# Exploring substitutions in an antibody against a Streptomyces MoaD/ThiS family protein

A glutamate on a β-strand, with a loop aspartate nearby, marked the site on this target, a MoaD/ThiS family protein from an unclassified Streptomyces. An antibody Fv was modelled against it. All structures and binding changes here came from a computer model's assessment of each variant, and none was measured.

Target sequence, possibly one domain of the protein: MYRVTIIRKGQPADRRTATTGGDLRNIVYDVIRAEGSEITDSDHSGLIRLIGNARSMADVDGFAALEFGDTAITIRSHIA

Starting antibody: VH: QVQLLESGAELARPGASVKLSCKASGYTYFDYAIQWVRQRPGQGLEWIGAIYFFDGIARYSQKFKGKATLTADTSSSTASMQLSSLASEDSAVYYCARGIVKLDYWGQGTSVTVSS VL: DIQMTQSPSSLSASLGGKVTITCKANQDIDRLVAWYQHKPGKGPRLLIYYASFLESGISSRFSGSGSGRDYSFSISNLEPEDAATYYCLQYFRNRYTFGGGTKLEIK

Modelled complex:
């Protein structure tokens, strides 16, 4: 289980919980769509690996961060 | 309107330490990282490391582990880098920049000169 | 650490032309590549992120592509202000490596 924080310029932090890699992937895709960026078929495989690597980093180091446009996503491994 | 103001030039002897600072002003963003980058004379950019303000987590280039120590003080909006065991190859301009990927606010650079 | 091999180290091109710069990583970096323009006396300027996403406010004359270990950056319809040094930056797993840079001259 992961605590996910979405940080947008000039907005309060949006805090969510991701139980699965699918939940985390959905959060990341929602952020990318909100930034207006086009997602191609070749982008999907890279994003899946990106999310998997971010999960792994959060598990090992307790923290990972991603950024798209003006939006940052921080990911923490929540044990309990 | 965001500005990053770096501390002034440093002159040091080999083996010494210096502490560089990077203060943000005009700030309206939350939960960002400060990146540290250097440029040695006649060379390209080298990433040193990053620090995240909200929890103080730092990440370092392997080359700079043991050389650089990054800290952040959220109350003063100041990031700091201590460089230890200085050698002549550490003479460079040191930049701070804000962001994880989007480095759209850069400091003016701090010159560090190491000479005997 | 991930190594980024950027080529060429310098190039010269005519106004209105097109140039392409490449970066190769020593491992798969999942499109986590950004491209920066650096002019003397200024901080670098972000142009492209996530291999192909154009930064807000940046001309569509700049483009990026690639996957796995191999990434490309192009400038079309070159203008005098495009003279600069260009860098790729990998940011896989929140660890960062710049390429060696490419100095572009406009003749």
């Amino acid at each position: 289980m992961y605590r996910v924080t979405i940080i947008r310029k000039g907005q309060p932090a949006d805090r969510r919980t991701a139980t699965t890699g699918g939940d985390l992937r959905n959060i990341v895709y929602d952020v990318i769509r909100a930034e207006g960026s086009e997602i191609t078929d070749s982008d999907h495989s890279g994003l899946i690996r990106l999310i998997g690597n971010a999960r792994s980093m959060a598990d090992v180091d307790g923290f990972a961060a991603l950024e798209f446009g003006d939006t940052a996503i921080t990911i923490r491994s929540h044990i309990a | 309107q965001v500005q990053l103001l770096e501390s002034g030039a440093e002159l040091a002897r080999p083996g010494a330490s210096v502490k560089l600072s990077c203060k943000a002003s005009g700030y309206t963003y939350f939960d960002y990282a400060i990146q540290w980058v250097r440029q040695r004379p006649g060379q390209g950019l080298e990433w040193i490391g990053a620090i995240y303000f909200f929890d103080g987590i730092a990440r370092y280039s392997q080359k700079f582990k043991g050389k650089a120590t990054l800290t952040a003080d959220t109350s003063s909006s100041t990031a700091s880098m201590q460089l230890s065991s200085l050698a002549s190859e550490d003479s460079a301009v040191y930049y701070c920049a804000r962001g994880i990927v989007k480095l759209d606010y850069w400091g003016q650079g701090t010159s560090v000169t190491v000479s005997s | 650490d991930i190594q980024m091999t950027q080529s060429p180290s310098s190039l010269s091109a005519s106004l209105g032309g097109k140039v392409t710069i490449t970066c190769k990583a020593n491992q798969d970096i999942d499109r986590l590549v950004a491209w920066y323009q650096h002019k003397p006396g200024k901080g670098p300027r972000l142009l492209i992120y996530y291999a192909s996403f154009l930064e807000s406010g940046i001309s569509s004359r700049f483009s990026g592509s690639g996957s796995g270990r191999d990434y490309s950056f192009s400038i079309s319809n070159l203008e005098p202000e495009d003279a600069a040094t260009y860098y790729c930056l990998q940011y896989f797993r929140n660890r960062y490596t710049f390429g060696g840079g490419t100095k572009l001259e406009i003749k």

Numbering is sequential along each chain. Antibody residues carry HC (heavy chain) or LC (light chain), and residues without a prefix belong to the target. At the start, CDR-H3 lay against E67, CDR-H1 against I7 and K9, and CDR-H2 against F63, T74 and R76, while the light chain reached the helical residues R49, N53 and M57. Each candidate was built on the baseline, the best design up to that point, and compared with it.

Candidate 1. HC G99->Y replaced a CDR-H3 glycine that had no steady target contact. The predicted effect was strongly negative, and the model could not place the antibody reliably. The loop may have lacked room for a ring, or needed glycine's backbone freedom.

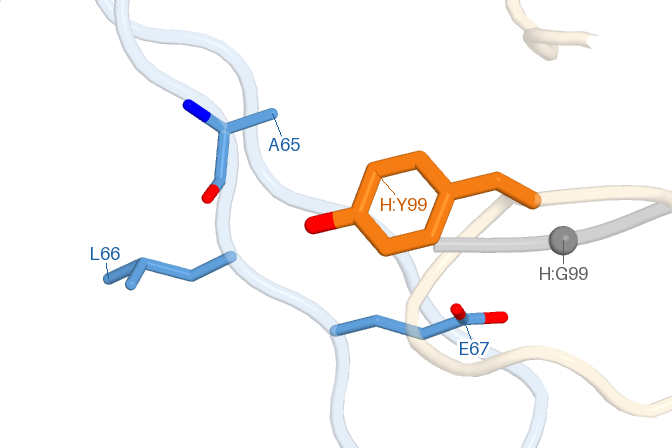
HC G99->Y is overlaid on the baseline pose near A65, L66 and E67, with the old residue gray, the new one orange and target residues blue. Here and below, any dashes link polar atoms that lie close in one sampled model; the text goes by what most predictions agree on, which may be fewer bonds.

Candidate 2. HC D31->M/I100->N changed an aspartate resting on I7 and an isoleucine resting on A72. The pair had a large negative predicted effect and gave no dependable pose. A polar amide may have been a poor replacement for isoleucine against alanine, but neither substitution was tested alone.

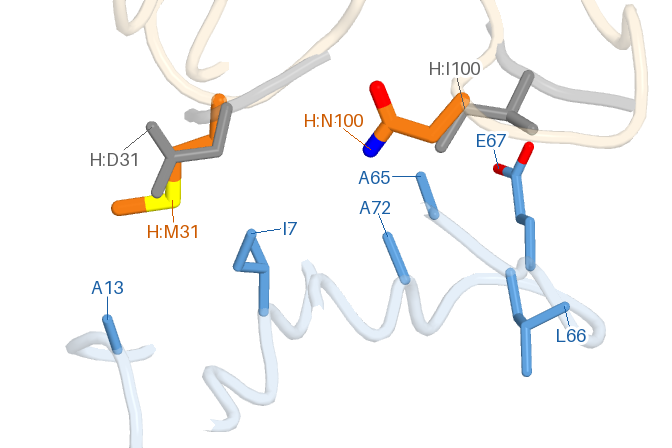
HC D31->M/I100->N is overlaid on the baseline pose near I7, A13, E67 and A72.

Candidate 3. HC F54->Y added a hydroxyl to a CDR-H2 ring that lay against T74 and R76. The predicted effect was strongly positive, and this became the baseline. The antibody shifted, bringing the tyrosine onto I7 and HC F30 onto K9, while HC Y32 packed and hydrogen-bonded with E67. These gains apparently outweighed losses that included the salt bridge from HC D55 to R76. The hydroxyl had no evident partner, so the benefit probably came through the new pose.

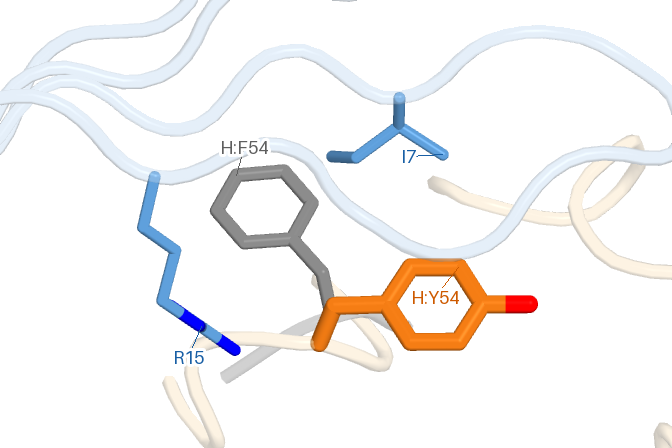
HC F54->Y is shown with I7 and R15, with the old antibody overlaid on the new pose.

Candidate 4. HC F53->P/R98->K and LC Y91->F altered an arginine salt-bridged to D70 and aromatic residues with no steady target contact. Together they were strongly negative in the prediction, leaving no credible pose. The arginine was the obvious suspect, being the one in direct contact.

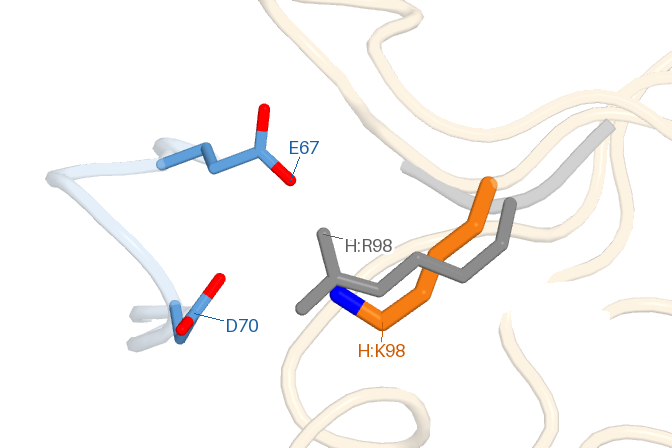
HC R98->K is overlaid on the baseline pose beside E67 and D70.

Candidate 5. HC R98->K alone tested that partner of D70. The predicted effect was again strongly negative, with the pose unresolved. Lysine keeps the charge but is shorter and lacks arginine's broad hydrogen-bonding group, which seemed to matter in these surroundings.

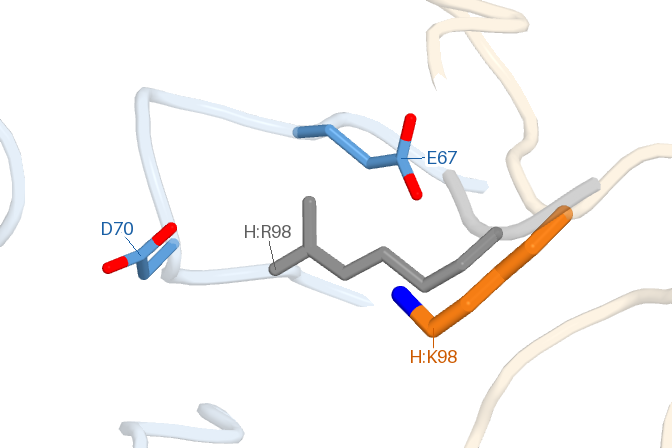
HC R98->K is shown with E67 and D70.

Candidate 6. LC Y91->F/F92->R changed CDR-L3 residues that had no steady target contact in the baseline. The predicted effect was positive, and both were carried forward. Neither new side chain made a steady contact, but neighbouring LC R93 gained a salt bridge to D61 and HC V101 packed against E67, while LC D30 lost its hydrogen bond to N53. The benefit was probably indirect and could not be assigned to either substitution.

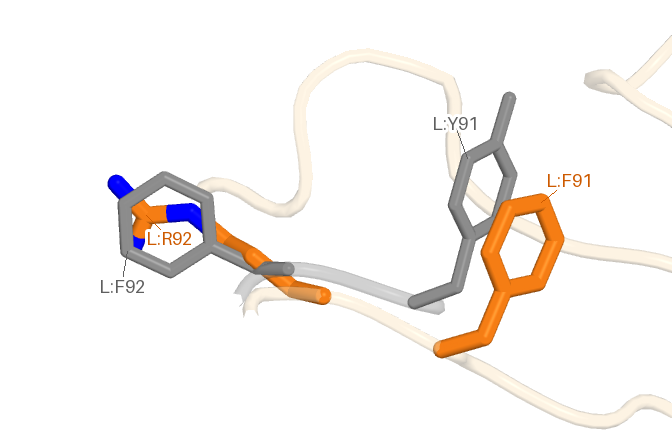
LC Y91->F/F92->R is shown, with no target residue close enough to draw.

Candidate 7. HC K102->S and LC F53->N/R93->L changed a lysine whose backbone hydrogen-bonded to E67, a phenylalanine without steady contact, and the arginine touching M57 and D61. A large negative effect was predicted. The serine kept the backbone bond and added another hydrogen bond to E67, and the asparagine grazed G69. The leucine, however, only brushed M57 and could not pair with D61. That lost charge pair may have contributed to a shift that broke CDR-H1 contacts with K9, G10 and Q11.

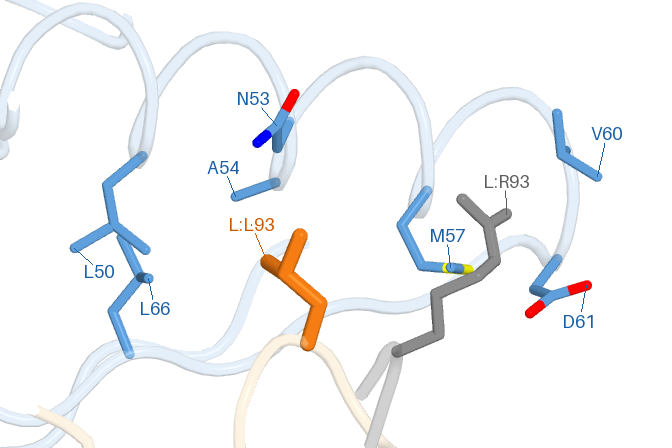
LC R93->L is shown among target residues including N53, M57, V60 and D61.

Candidate 8. HC G99->D replaced the glycine, which by now lightly touched E67. The predicted effect was strongly negative. The aspartate found no steady partner, and the pose shifted, costing CDR-H1 contacts with K9, G10 and Q11. Repulsion from E67 was plausible, but neutral tyrosine had also fared badly, suggesting a need for glycine's size or flexibility.

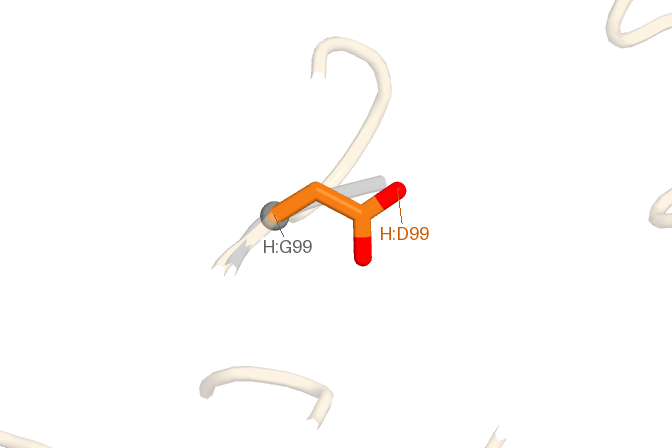
HC G99->D is shown with the old antibody overlaid on the new pose and no target residue close enough to draw.

Candidate 9. HC A58->T/R98->K changed an alanine without steady contact and the arginine, which now bridged both E67 and D70. The prediction showed a large negative effect. Neither new residue held on to the target, and CDR-H1 lost contacts with G10, Q11 and P12. Losing the salt bridges was the likeliest cause.

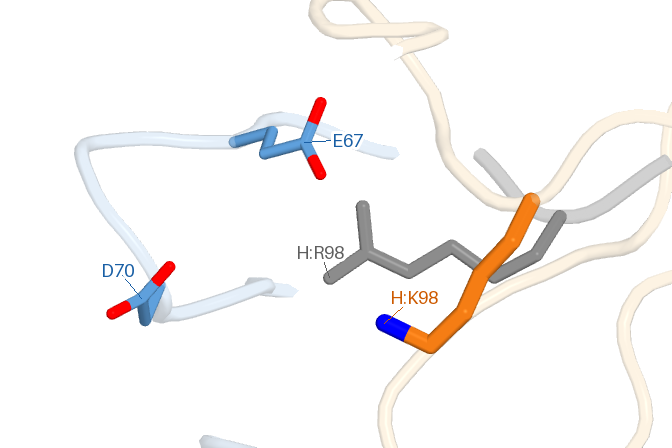
HC R98->K is shown beside the acidic residues E67 and D70.

Candidate 10. HC R98->K by itself replaced the same bridge to E67 and D70. Its predicted effect was strongly negative too. The lysine engaged neither acid, the pose shifted, and the same CDR-H1 contacts disappeared. The threonine of candidate 9 was therefore not needed to explain that loss.

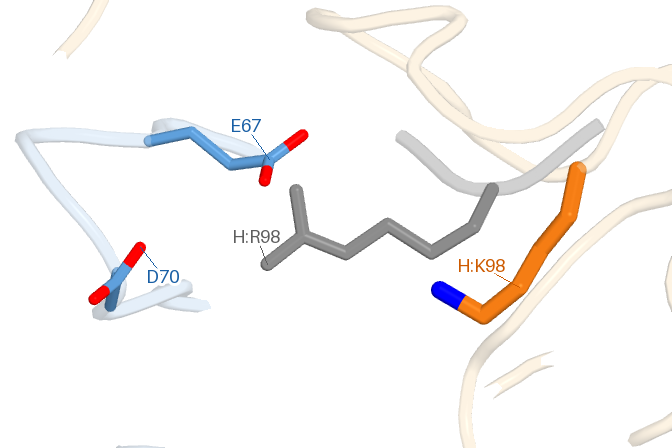
The single substitution HC R98->K is shown near E67 and D70.

Candidate 11. LC N94->Y enlarged an asparagine that lay against M57 and A65 and hydrogen-bonded to the A65 backbone. The effect was predicted to be strongly negative. The tyrosine kept those contacts and added F63 and A64, but the antibody moved. HC T28 lost its backbone bond to G10, and HC Y32 lost its packing on E67 and D70. Extra local contact seemed to come at the expense of the wider fit.

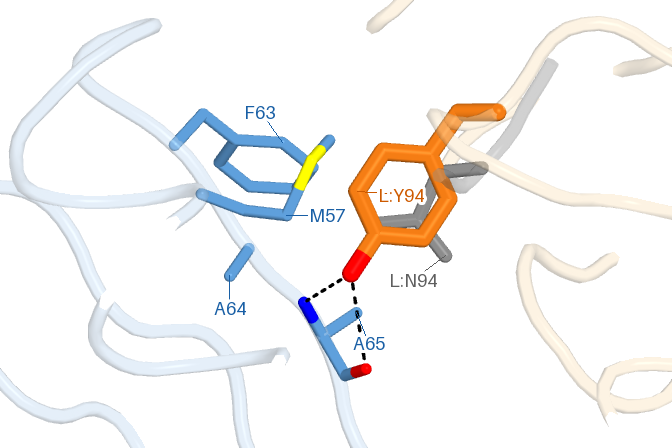
LC N94->Y is shown with M57, F63, A64 and A65.

Candidate 12. HC Y29->R/R98->N/I100->L changed the tyrosine lying on I7, Q11 and P12, the arginine bridging the acids, and an isoleucine that touched A65 and E67 and bonded to E67 through its backbone. The combined predicted effect was strongly negative. In a shifted pose, the new arginine took over the salt bridges to E67 and D70, the asparagine had no steady contact, and the leucine kept only A65. HC Y32 also lost its hold on E67. Supplying the charge from another loop apparently did not make up for these losses.

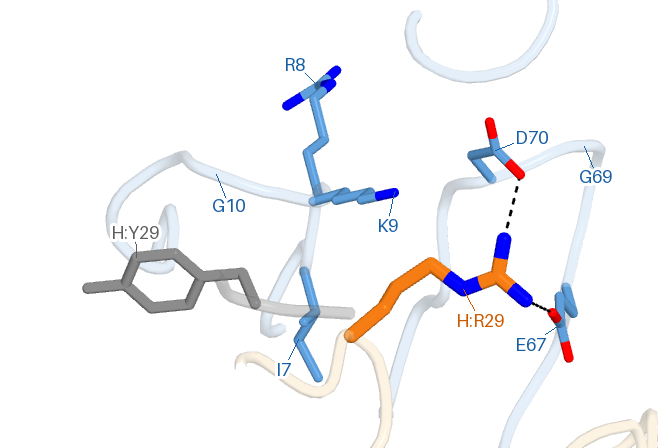
HC Y29->R is shown with target residues including I7, K9, E67 and D70.

Candidate 13. HC F30->T/Y54->E and LC D30->S removed a ring lying on K9 and D70, a ring on I7 at a position backbone-bonded to R15, and an aspartate paired with R49. The predicted effect was strongly negative, and no trustworthy pose emerged. Lost aromatic packing, the lost salt bridge or both could have been responsible.

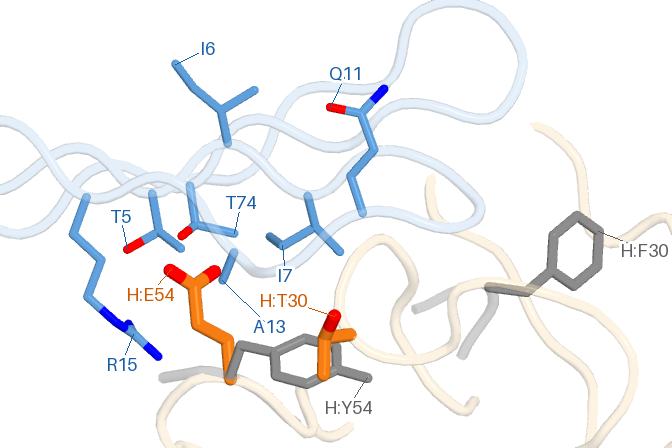
HC F30->T/Y54->E is overlaid on the baseline pose near T5, I7, R15 and T74.

Candidate 14. HC Y29->R/R98->G again replaced the tyrosine on I7, Q11 and P12 and the arginine between the acids. This pair had a negative predicted effect, though a milder one than candidate 12. The new arginine only grazed E67, the glycine had no steady contact, and the pose shifted. New light-chain contacts with L50, N53 and F68 may have softened the loss, as may keeping HC I100.

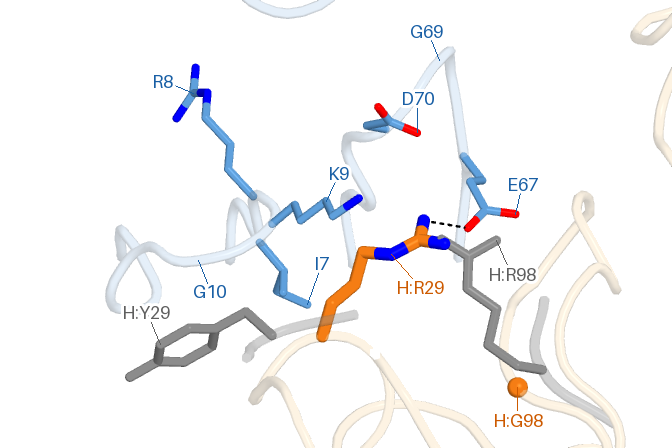
HC Y29->R/R98->G is shown with target residues including I7, K9, E67 and D70.

Candidate 15. HC F53->P/R98->K/D104->S changed a phenylalanine without steady contact, the arginine bridging E67 and D70, and an aspartate close to the like charge of D70. The predicted effect was positive, and all three entered the baseline. The lysine held a salt bridge to D70, while the proline and serine made no steady contact. HC D55 gained a backbone bond to R76, and HC I57 lost its packing there. Removing the aspartate may have eased repulsion and freed the lysine to pair with D70, which would explain why lysine had fared poorly before. No candidate isolated that substitution, however.

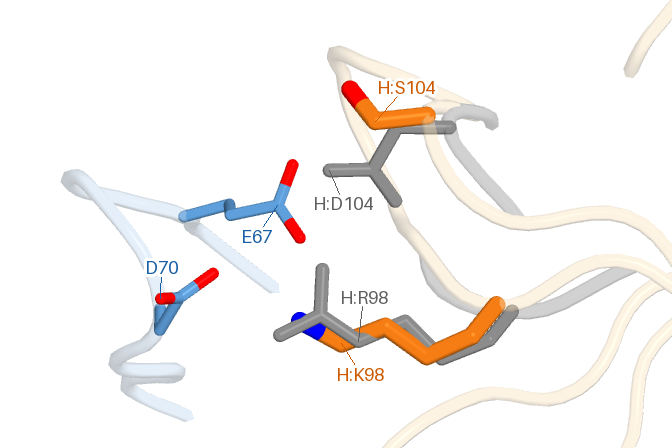
HC R98->K/D104->S is shown with E67 and D70.

Candidate 16. HC T28->V/Y32->W/D55->N altered three contact residues. The threonine shared a backbone bond with G10. The tyrosine lay among I7, E67, D70, T71 and A72 and hydrogen-bonded to E67. The aspartate touched F63 and bonded to T74 and, through its backbone, to R76. A strongly negative effect was predicted, with no reliable pose. Tryptophan may have been too bulky for such an enclosed position, though the other substitutions could have contributed.

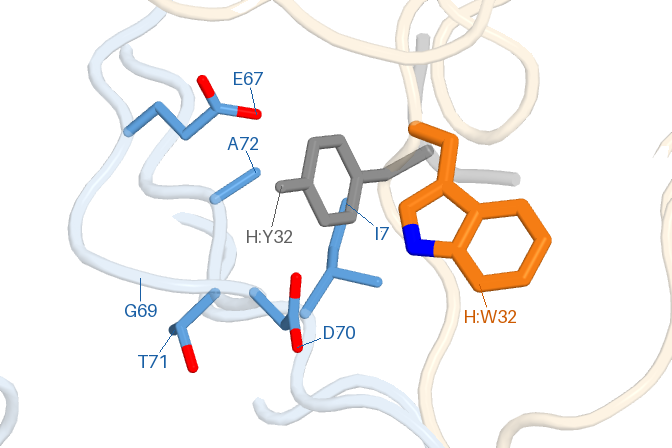
HC Y32->W is overlaid on the baseline pose among I7, E67, D70, T71 and A72.

Candidate 17. HC D55->L/I100->G and LC D30->L replaced the aspartate at F63, T74 and R76, the isoleucine on A65 and E67, and the aspartate paired with R49. The predicted effect was strongly negative, and the model settled on no pose. Leucine cannot supply an aspartate's polar bonds, and glycine offers no side chain for packing, so any of the three might have been costly.

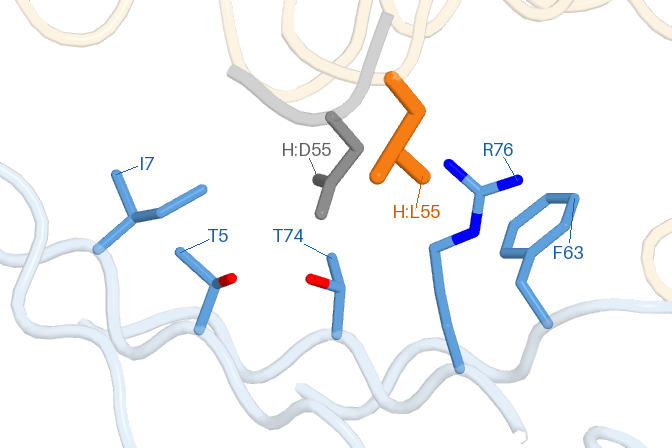
HC D55->L is shown with T5, I7, F63, T74 and R76.

Candidate 18. HC I100->V trimmed one carbon from the isoleucine lying on A65 and E67. This small change had a large negative predicted effect. Valine kept the backbone bond to E67 but packed on A65 and L66 instead. Elsewhere, HC Y29 left Q11 and P12, HC R59 lost its packing on F63, and LC R31 came near the like charge of R49. Isoleucine's exact shape may have helped seat the surrounding loops.

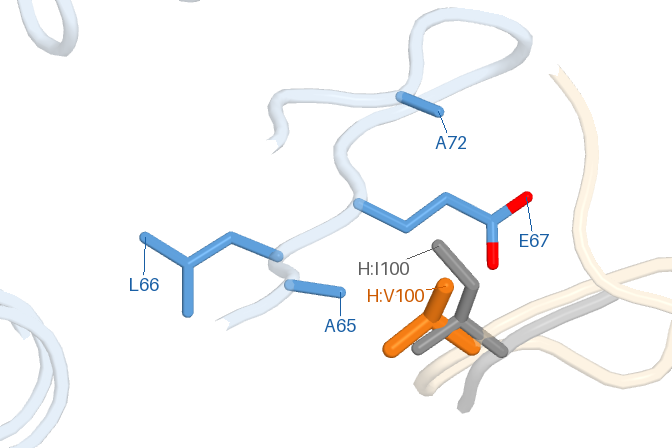
HC I100->V is shown with A65, L66, E67 and A72.

The best design overall was candidate 15, carrying HC F53->P/F54->Y/R98->K/D104->S and LC Y91->F/F92->R. Its interface was modelled with confidence, and its predicted binding was far better than that of the starting antibody.

Final antibody: VH: QVQLLESGAELARPGASVKLSCKASGYTYFDYAIQWVRQRPGQGLEWIGAIYPYDGIARYSQKFKGKATLTADTSSSTASMQLSSLASEDSAVYYCAKGIVKLSYWGQGTSVTVSS VL: DIQMTQSPSSLSASLGGKVTITCKANQDIDRLVAWYQHKPGKGPRLLIYYASFLESGISSRFSGSGSGRDYSFSISNLEPEDAATYYCLQFRRNRYTFGGGTKLEIK

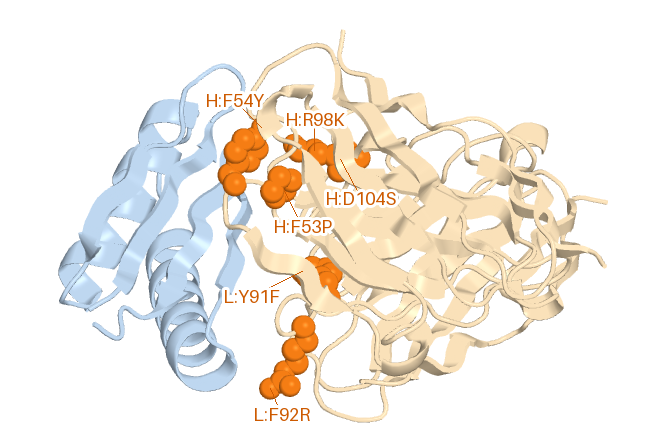
The whole final complex is shown with the target pale blue, the antibody pale orange and the side chains that differ from the start as orange spheres.

The predictions favored an interface centred on E67, held by the backbone of HC I100, V101 and K102 and by HC Y32. They favored glycine at HC 99 and isoleucine at HC 100. Near D70 they favored a positive side chain at HC 98: arginine while HC D104 was present, and lysine only alongside HC F53->P/D104->S.

Around I7 and the K9 to P12 loop, the preferred design used aromatic side chains, with tyrosine at HC 54 giving the clearest single predicted gain. It also kept the backbone bond from HC T28 to G10, which many weaker candidates lost. At the edges, it retained HC D55 at T74 and R76, LC D30 opposite R49, LC R93 opposite D61, and the compact LC N94 at A65. The first three of these were changed only in combinations, so their individual importance remained uncertain.

The predictions disfavored a bulky or acidic residue at HC 99, a shorter side chain at HC 100, a large ring at LC 94, and, more generally, new local contacts gained by pulling CDR-H1 off the target.